# Shaping a minibinder for an Acetobacter DUF1795 protein

The target is a DUF1795 domain-containing protein from Acetobacter, or possibly one domain of it. Its binding site spans a sheet of strands, the adjoining loops and a helix that carries both aromatic and acidic side chains.

Target sequence: MRYVFQEAEIDIPGEFRDNSVNVIVVTLEDGSSLSITINRRPSGPDDTIERLMEADLEFAHGEDDGFERLWTRPHTVDGRTAAIAALRLHSGDGAAEQRVVYIKAEATLLKLTATVSNAFTQQQLAALNTIASSFRFTAAS

The starting minibinder, 90 residues long: SEEVERQFKELVAKAQEALAEAETLKEEEFEAWLEKAKALKKQMLDLLKDNPALPQDDKHVLPALRVMVLDAAFMVNEAIKEAEAKKAQQ

Backbone model:
Amino acid sequence: MRYVFQEAEIDIPGEFRDNSVNVIVVTLEDGSSLSITINRRPSGPDDTIERLMEADLEFAHGEDDGFERLWTRPHTVDGRTAAIAALRLHSGDGAAEQRVVYIKAEATLLKLTATVSNAFTQQQLAALNTIASSFRFTAAS
Amino acid sequence: SEEVERQFKELVAKAQEALAEAETLKEEEFEAWLEKAKALKKQMLDLLKDNPALPQDDKHVLPALRVMVLDAAFMVNEAIKEAEAKKAQQ
């Protein structure tokens, strides 16, 4: 089966699952940056975005005393149901904020996580909004 | 640091391997796999606790590595729950 990635393609004999993670560091005009991580998980036909998001957030909260869920809301990406969670992560002498966009394909949950130090600025939020609103599944999927 | 980043990457790789093994577990393999997976989950969570979320240094990729390890820990935890349910059906 052909596996295509950004620079090239290869033929892989047998069945495979793509467990790749995309990591993108975005540098903005004001010199600030944000980190974008895209993770892939299997999902079943009975899974809903809300249930998948809640399981994910409940796990993170239970395992990290510094984890804080700020809010969640429904979202639409490429005409499909999605959700956004806003998170704050506290540590001894620092903090980070995240936005997680949960997007479900047929058998895959995609998690797009934006991370910034301390708190999102308006320019960082605008960049994230552009990223999330431009998301499109490939036609061959 | 480079050593912390290496540890994060090593644990993600071990988690991917454990998740792949979980897909084809036979009845006699459940208990041994569960012991390994629970130890791996603990290692990942301990690494996260020892390296809490920090303000980004200008060139440090640690926040992305933390996201990867937390995600791997979640997936291993879900695989543990599934394996325990399958074992109980025996």
């Amino acid at each position: 089966m052909r596996y295509v990635f950004q620079e090239a393609e290869i033929d892989i004999p047998g069945e495979f699952r793509d467990n790749s993670v995309n990591v993108i560091v975005v540098t903005l005009e004001d010199g600030s940056s944000l980190s974008i991580t895209i993770n892939r998980r299997p999902s079943g036909p009975d899974d809903t975005i809300e249930r998948l998001m809640e399981a994910d957030l409940e796990f993170a909260h239970g395992e990290d005393d510094g984890f804080e869920r700020l809010w969640t809301r429904p979202h639409t990406v490429d005409g499909r149901t999605a959700a956004i969670a806003a998170l704050r992560l506290h540590s001894g002498d620092g903090a980070a904020e995240q936005r997680v966009v949960y997007i479900k394909a047929e058998a895959t949950l995609l998690k797009l996580t934006a991370t910034v130090s301390n708190a999102f600025t308006q320019q960082q939020l605008a960049a994230l909004n552009t990223i999330a609103s431009s998301f499109r599944f490939t036609a061959a999927s | 640091s480079e050593e912390v980043e290496r540890q994060f990457k090593e644990l993600v790789a071990k988690a991917q391997e454990a998740l792949a093994e979980a897909e084809t577990l036979k009845e006699e393999e459940f208990e041994a796999w569960l012991e390994k997976a629970k130890a791996l989950k603990k290692q990942m969570l301990d690494l996260l606790k020892d390296n809490p979320a920090l303000p980004q240094d200008d060139k440090h990729v640690l926040p992305a590595l933390r996201v990867m390890v937390l995600d791997a820990a979640f997936m291993v935890n879900e695989a543990i729950k599934e394996a325990e349910a399958k074992k109980a059906q025996q």

Every structure and outcome here is computed rather than measured, with each effect judged by comparing predicted interfaces. Each round swaps binder residues in the baseline, the best design so far.

## Round 1: A53I

What does A53I do in the binder's loop? It is predicted to improve binding. Alanine offers only a backbone hydrogen bond to target S91. Isoleucine keeps it, adds a backbone bond with target G94 and rests against L89, S91, G94 and A95. The larger nonpolar side chain probably fills this patch better. A53I joins the baseline.

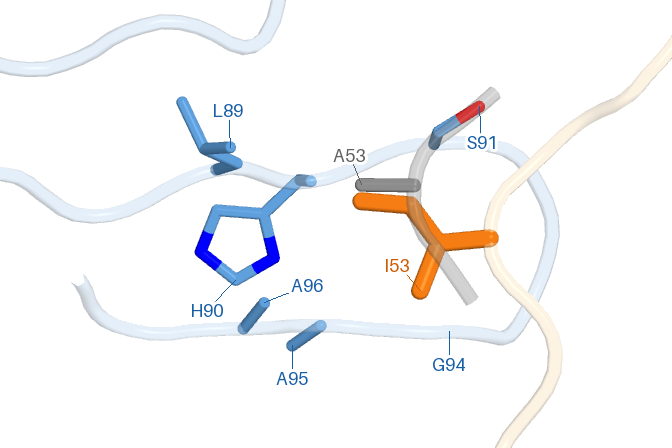
A53I beside target L89, S91, G94 and A95, with the old side chain gray, the new one orange and target residues blue. Only one of the repeated predictions is pictured each time, with dashes for its possible hydrogen bonds; the text counts only contacts that most of the models share.

## Round 2: E23S, K41N, L54N, D58N

How do E23S, K41N, L54N and D58N fare together? The design underperforms in silico. These neutral, polar replacements give up E23's salt bridge to target R17, K41's packing against target F59, L54's faint touch on target G94 and D58's hold on target S117. Any of these losses could matter.

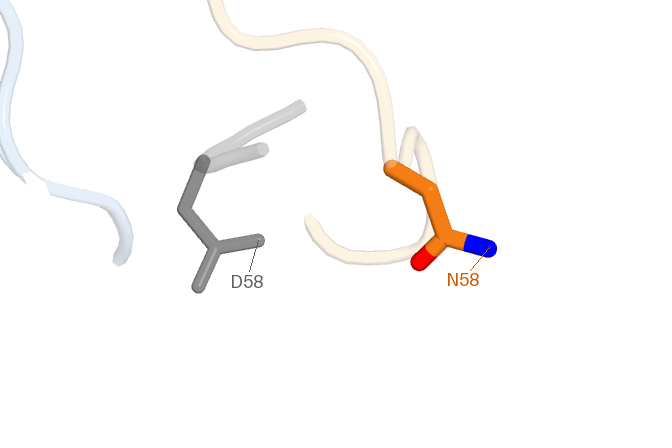
D58N, with the old binder superimposed on the new pose.

## Round 3: L45T, D71L, F74Y, N77L

What follows from L45T in helix 2 with D71L, F74Y and N77L in helix 3? The result is a far poorer predicted binder that cannot be placed reliably. In the baseline, D71 pairs with target R41 and K111, while F74 lies against target R41, A55, D56 and F59. Leucine cannot form those salt bridges, a plausible cause that this round does not isolate.

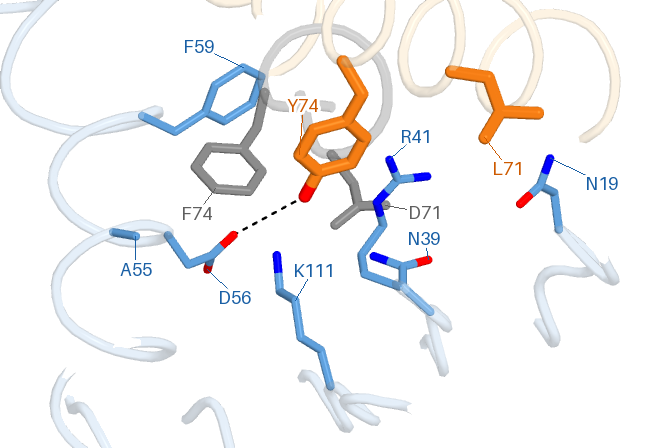
F74Y and D71L with target N39, R41, D56, F59 and K111.

## Round 4: E23N, L54I, M68E, A73L

And the combination of E23N, L54I, M68E and A73L? It is predicted to impair binding severely, leaving the docking uncertain. Baseline M68 touches target V21, and A73 touches target F59. A charge beside valine or extra bulk beside the ring could each be disruptive.

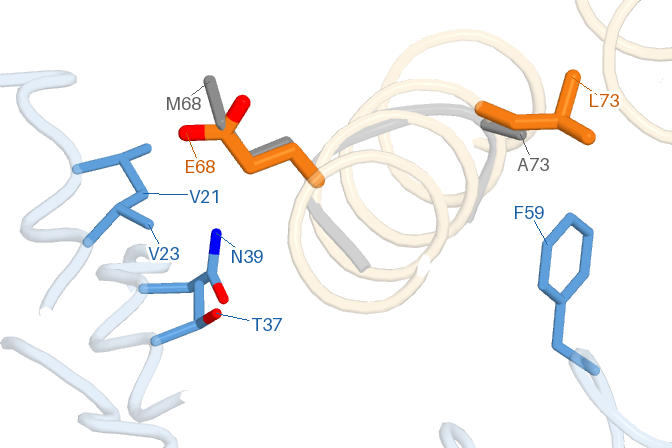
M68E and A73L with target V21, V23 and F59.

## Round 5: K9R

Does K9R in helix 1 make a difference? It outperforms the baseline in silico and is carried forward. Neither side chain holds a steady contact with the target, so local contacts do not explain the gain. Elsewhere, binder V61 now meets target V23, and the backbone of binder A64 hydrogen-bonds to target T37.

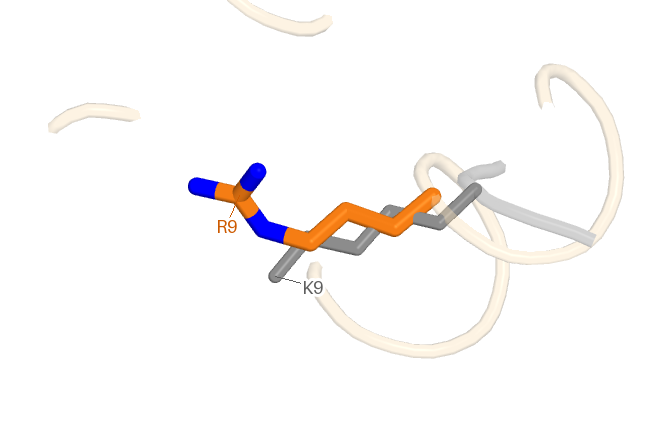
K9R, with no target residue near enough to draw.

## Round 6: N77E

What happens when N77E puts an acid on helix 3? The design becomes a poorer predicted binder. Both side chains lean on target F59, but glutamate may sit uneasily against a target helix bearing D56 and E63. Binder D58 also loses its hydrogen bonds to target S117.

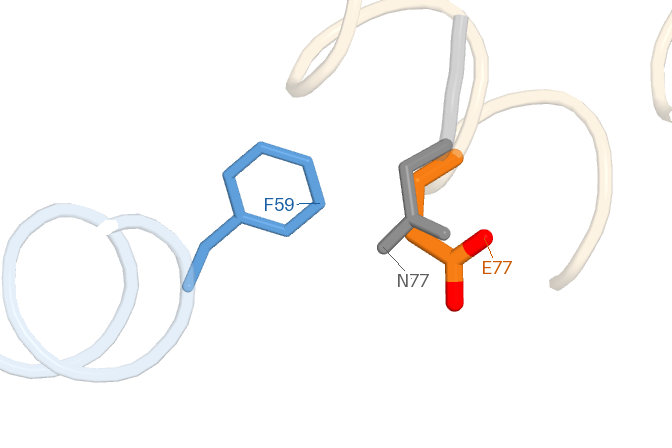
N77E beside target F59.

## Round 7: Q16M

How does helix 1 take Q16M? The swap is predicted to impair binding. Glutamine hydrogen-bonds to the backbone of target N19, whereas methionine only rests against that residue, suggesting that a polar tip suits this spot. Binder D58 also lets go of target S117.

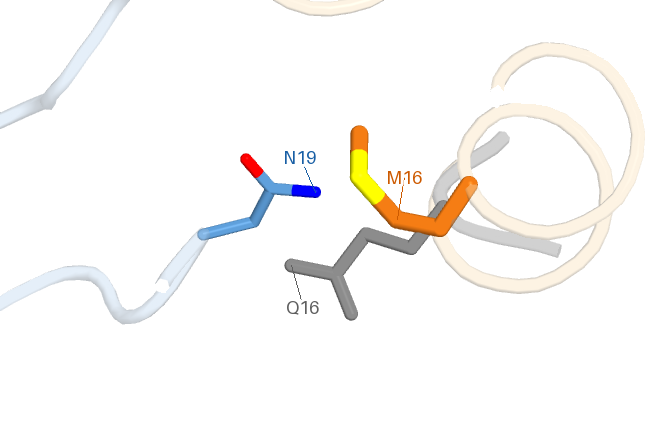
Q16M beside target N19.

## Round 8: P55Q

What comes of P55Q in the loop? It underperforms in silico. Proline only grazes target S117 and N118, and glutamine finds no lasting partner. Binder H60 gains contacts, but K41's salt bridge to target E63 and D58's bonds to target S117 disappear. Proline's rigidity may help position the loop.

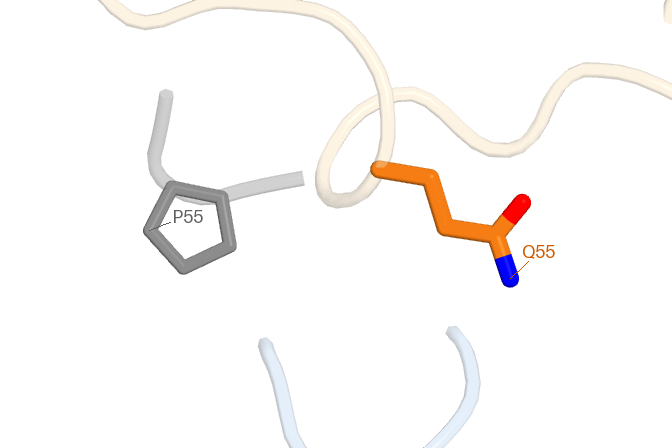
P55Q, with the old binder overlaid on the new pose.

## Round 9: V67L

How does V67L in helix 3 compare? It gives a poorer predicted binder. Leucine covers target T37 and T113 as valine does, yet binder V61, A64 and D71 lose contacts with target V23, T37 and N39, respectively. The longer side chain may prop the helix away from the sheet.

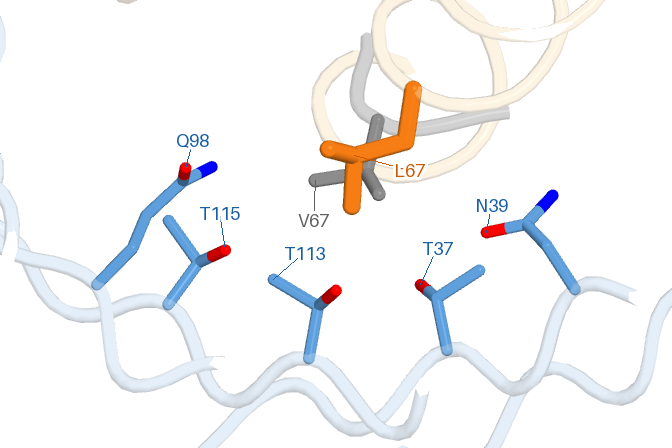
V67L with target T37, N39, T113 and T115.

## Round 10: A64D

What is the effect of A64D in the same helix? It is predicted to impair binding. Aspartate stays against target V23 and hydrogen-bonds to S35 and T37, but binder V61 leaves target V23 and binder D58 loses its bond to the backbone of target S117. Fitting a larger, charged group here may cost more than its bonds repay.

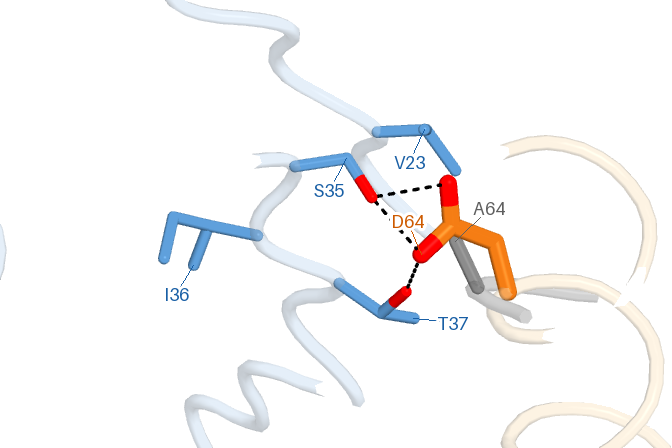
A64D with target V23, S35 and T37.

## Round 11: F74T

Where does F74T leave the design? It underperforms in silico by a wide margin. Phenylalanine spans target R41, A55, D56 and F59, while threonine reaches only F59. The broad ring appears to be an anchor that a short side chain cannot replace.

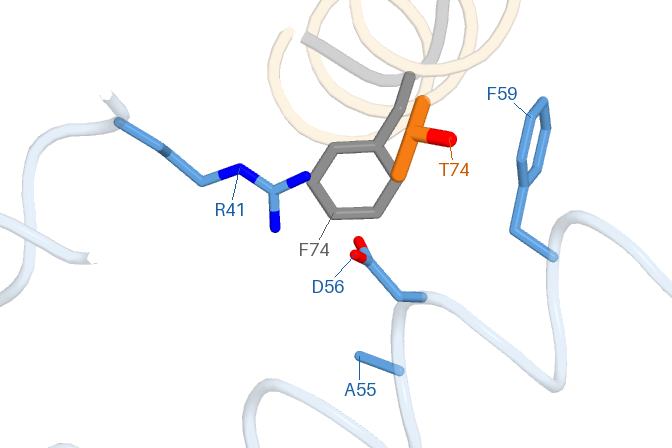
F74T with target R41, A55, D56 and F59.

## Round 12: F30R, L54M, M68R, D71E

What do F30R, L54M, M68R and D71E do jointly? They make a poorer predicted binder. Binder E71 retains the salt bridges to target R41 and K111, and binder R68 still meets target V21. Binder M54 touches target D93, while position 30 stays out of contact. Binder V61, A64 and F74 each lose contact area or bonding, perhaps because longer side chains shift helix 3.

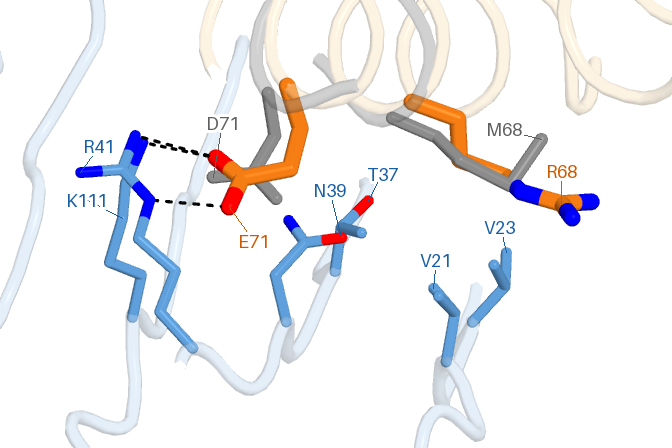
D71E and M68R with target V21, N39, R41 and K111.

## Round 13: P52K

How does the loop respond to P52K? The swap is predicted to impair binding. Lysine keeps proline's contact with target S91, adding salt bridges to target D64 and D65 and a bond to the backbone of H90. However, binder K41 loses its bridge to target E63, and binder D58 its bonds to target S117. New contacts can come at a price elsewhere.

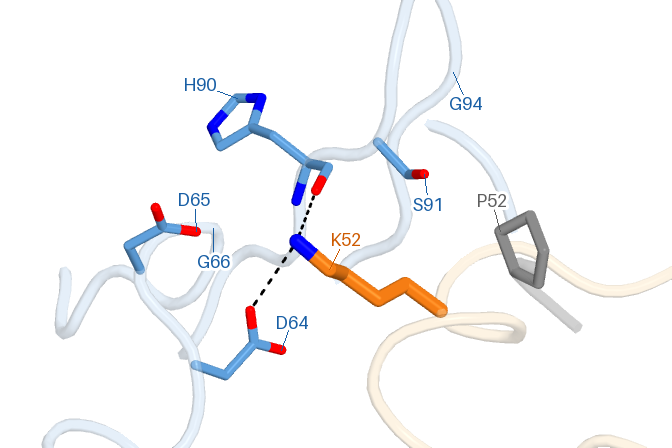
P52K with target D64, D65, H90 and S91.

## Round 14: P52V

What about the nonpolar swap P52V? It underperforms the baseline in silico. Valine extends the packing from target S91 to L89 and H90, but binder D58 detaches from target S117. Since lysine disturbs the same link, proline probably serves by constraining the loop's shape.

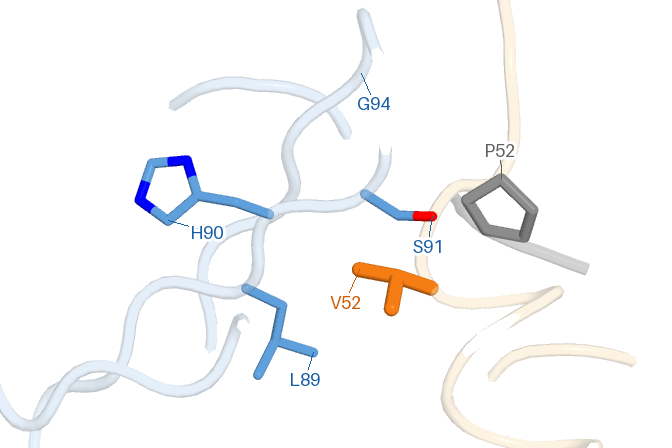
P52V with target L89, H90 and S91.

## Round 15: D58N

What does D58N do alone? It yields a poorer predicted binder. Aspartate hydrogen-bonds to both the side chain and the backbone of target S117, while asparagine makes no stable contact. Their shapes are similar, so the charged carboxylate is probably the better acceptor here.

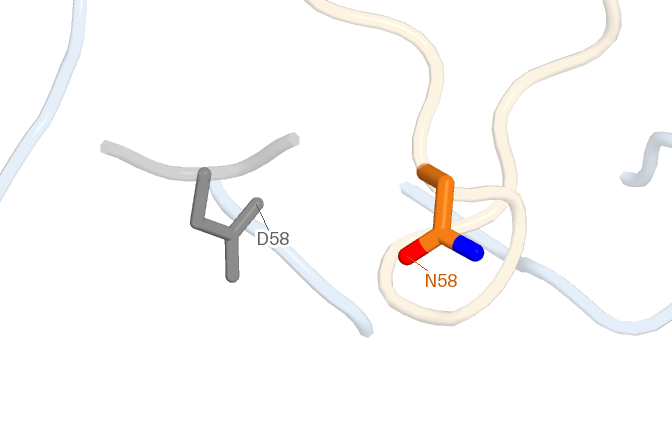
D58N, with the old binder aligned to the new pose.

## Round 16: K41H

How does K41H in helix 2 fare? It is predicted to impair binding greatly. Lysine forms a salt bridge with target E63, whereas the shorter, mostly neutral histidine merely brushes target F59 and E63. Binder F74 also slips off target A55. Rounds 8 and 13 lose the same bridge at less cost, so it is probably only part of the explanation.

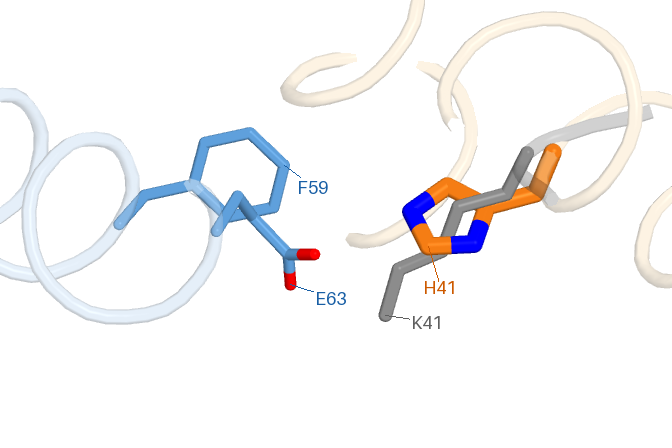
K41H with target F59 and E63.

## Round 17: E23D, P52E, A64Y, N77R

What results from E23D, P52E, A64Y and N77R? The design underperforms heavily in silico, with no trustworthy placement on the target. Baseline A64 sits against target V23 and T37, where tyrosine may not fit, though the other swaps could share the blame.

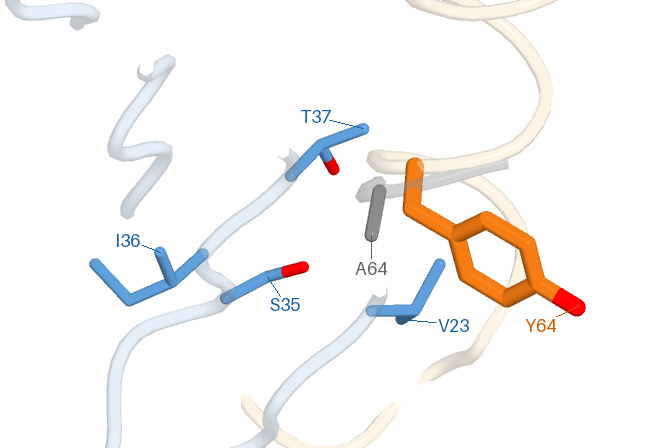
A64Y with target V23, S35 and T37.

## Round 18: L54S, H60G, A64G, N77H

What results from L54S, H60G, A64G and N77H? This is a better predicted binder, and it becomes the baseline. Binder G64 trades alanine's contacts with target V23 and T37 for a backbone bond to target S35, possibly letting the helix settle closer. Binder H77 stays on target F59, while S54 and G60 remain marginal contacts.

Binder I53 regains contacts with target L89, S91 and G94, although K41's salt bridge and D58's bond to the backbone of target S117 are lost. No single swap can take the credit.

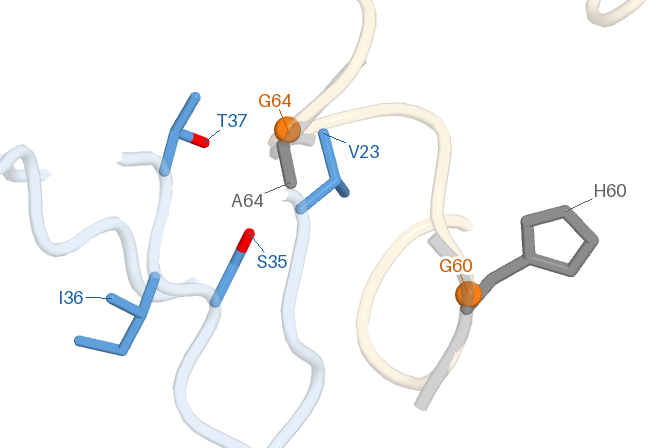
A64G and H60G with target V23, S35 and T37.

## Round 19: M75Q

Does M75Q in helix 3 change anything? Predicted binding is about the same, so the baseline keeps methionine. Both side chains lie against target R41, suggesting that this position tolerates a polar group of similar length.

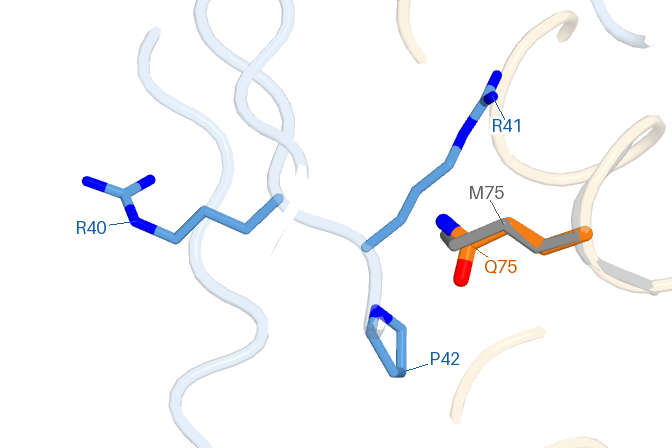
M75Q with target R40, R41 and P42.

## What this target wants

The best design comes from round 18. It carries K9R, A53I, L54S, H60G, A64G and N77H, and is a far better predicted binder than the start, with a confidently modelled interface.

Final sequence: SEEVERQFRELVAKAQEALAEAETLKEEEFEAWLEKAKALKKQMLDLLKDNPISPQDDKGVLPGLRVMVLDAAFMVHEAIKEAEAKKAQQ

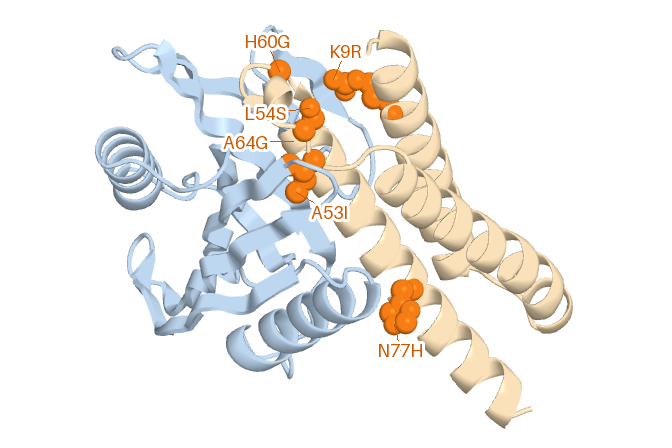
The final complex, with the target pale blue, the binder pale orange and side chains that differ from the start as orange spheres.

The predictions favor a binder whose helix 3 lies close along the target's sheet, with a small residue at 64 and compact valine at 67. A broad aromatic ring at 74 spans target R41 and the helix around F59, which binder L70, A73 and H77 also touch. Aspartate at 71 pairs with target R41 and K111, though it is never tested alone.

In the binder's loop, they favor isoleucine at 53 against target L89, G94 and A95, prolines at 52 and 55, and aspartate at 58 facing target S117. Glutamine at 16 supplies a hydrogen bond to target N19. Arginine at 9 and lysine at 41 are also preferred, for reasons the final contacts leave unclear.

The predictions argue against bulk at 64 or 67, acids at 64 or 77, a short side chain at 74, and trading the loop prolines for extra contacts.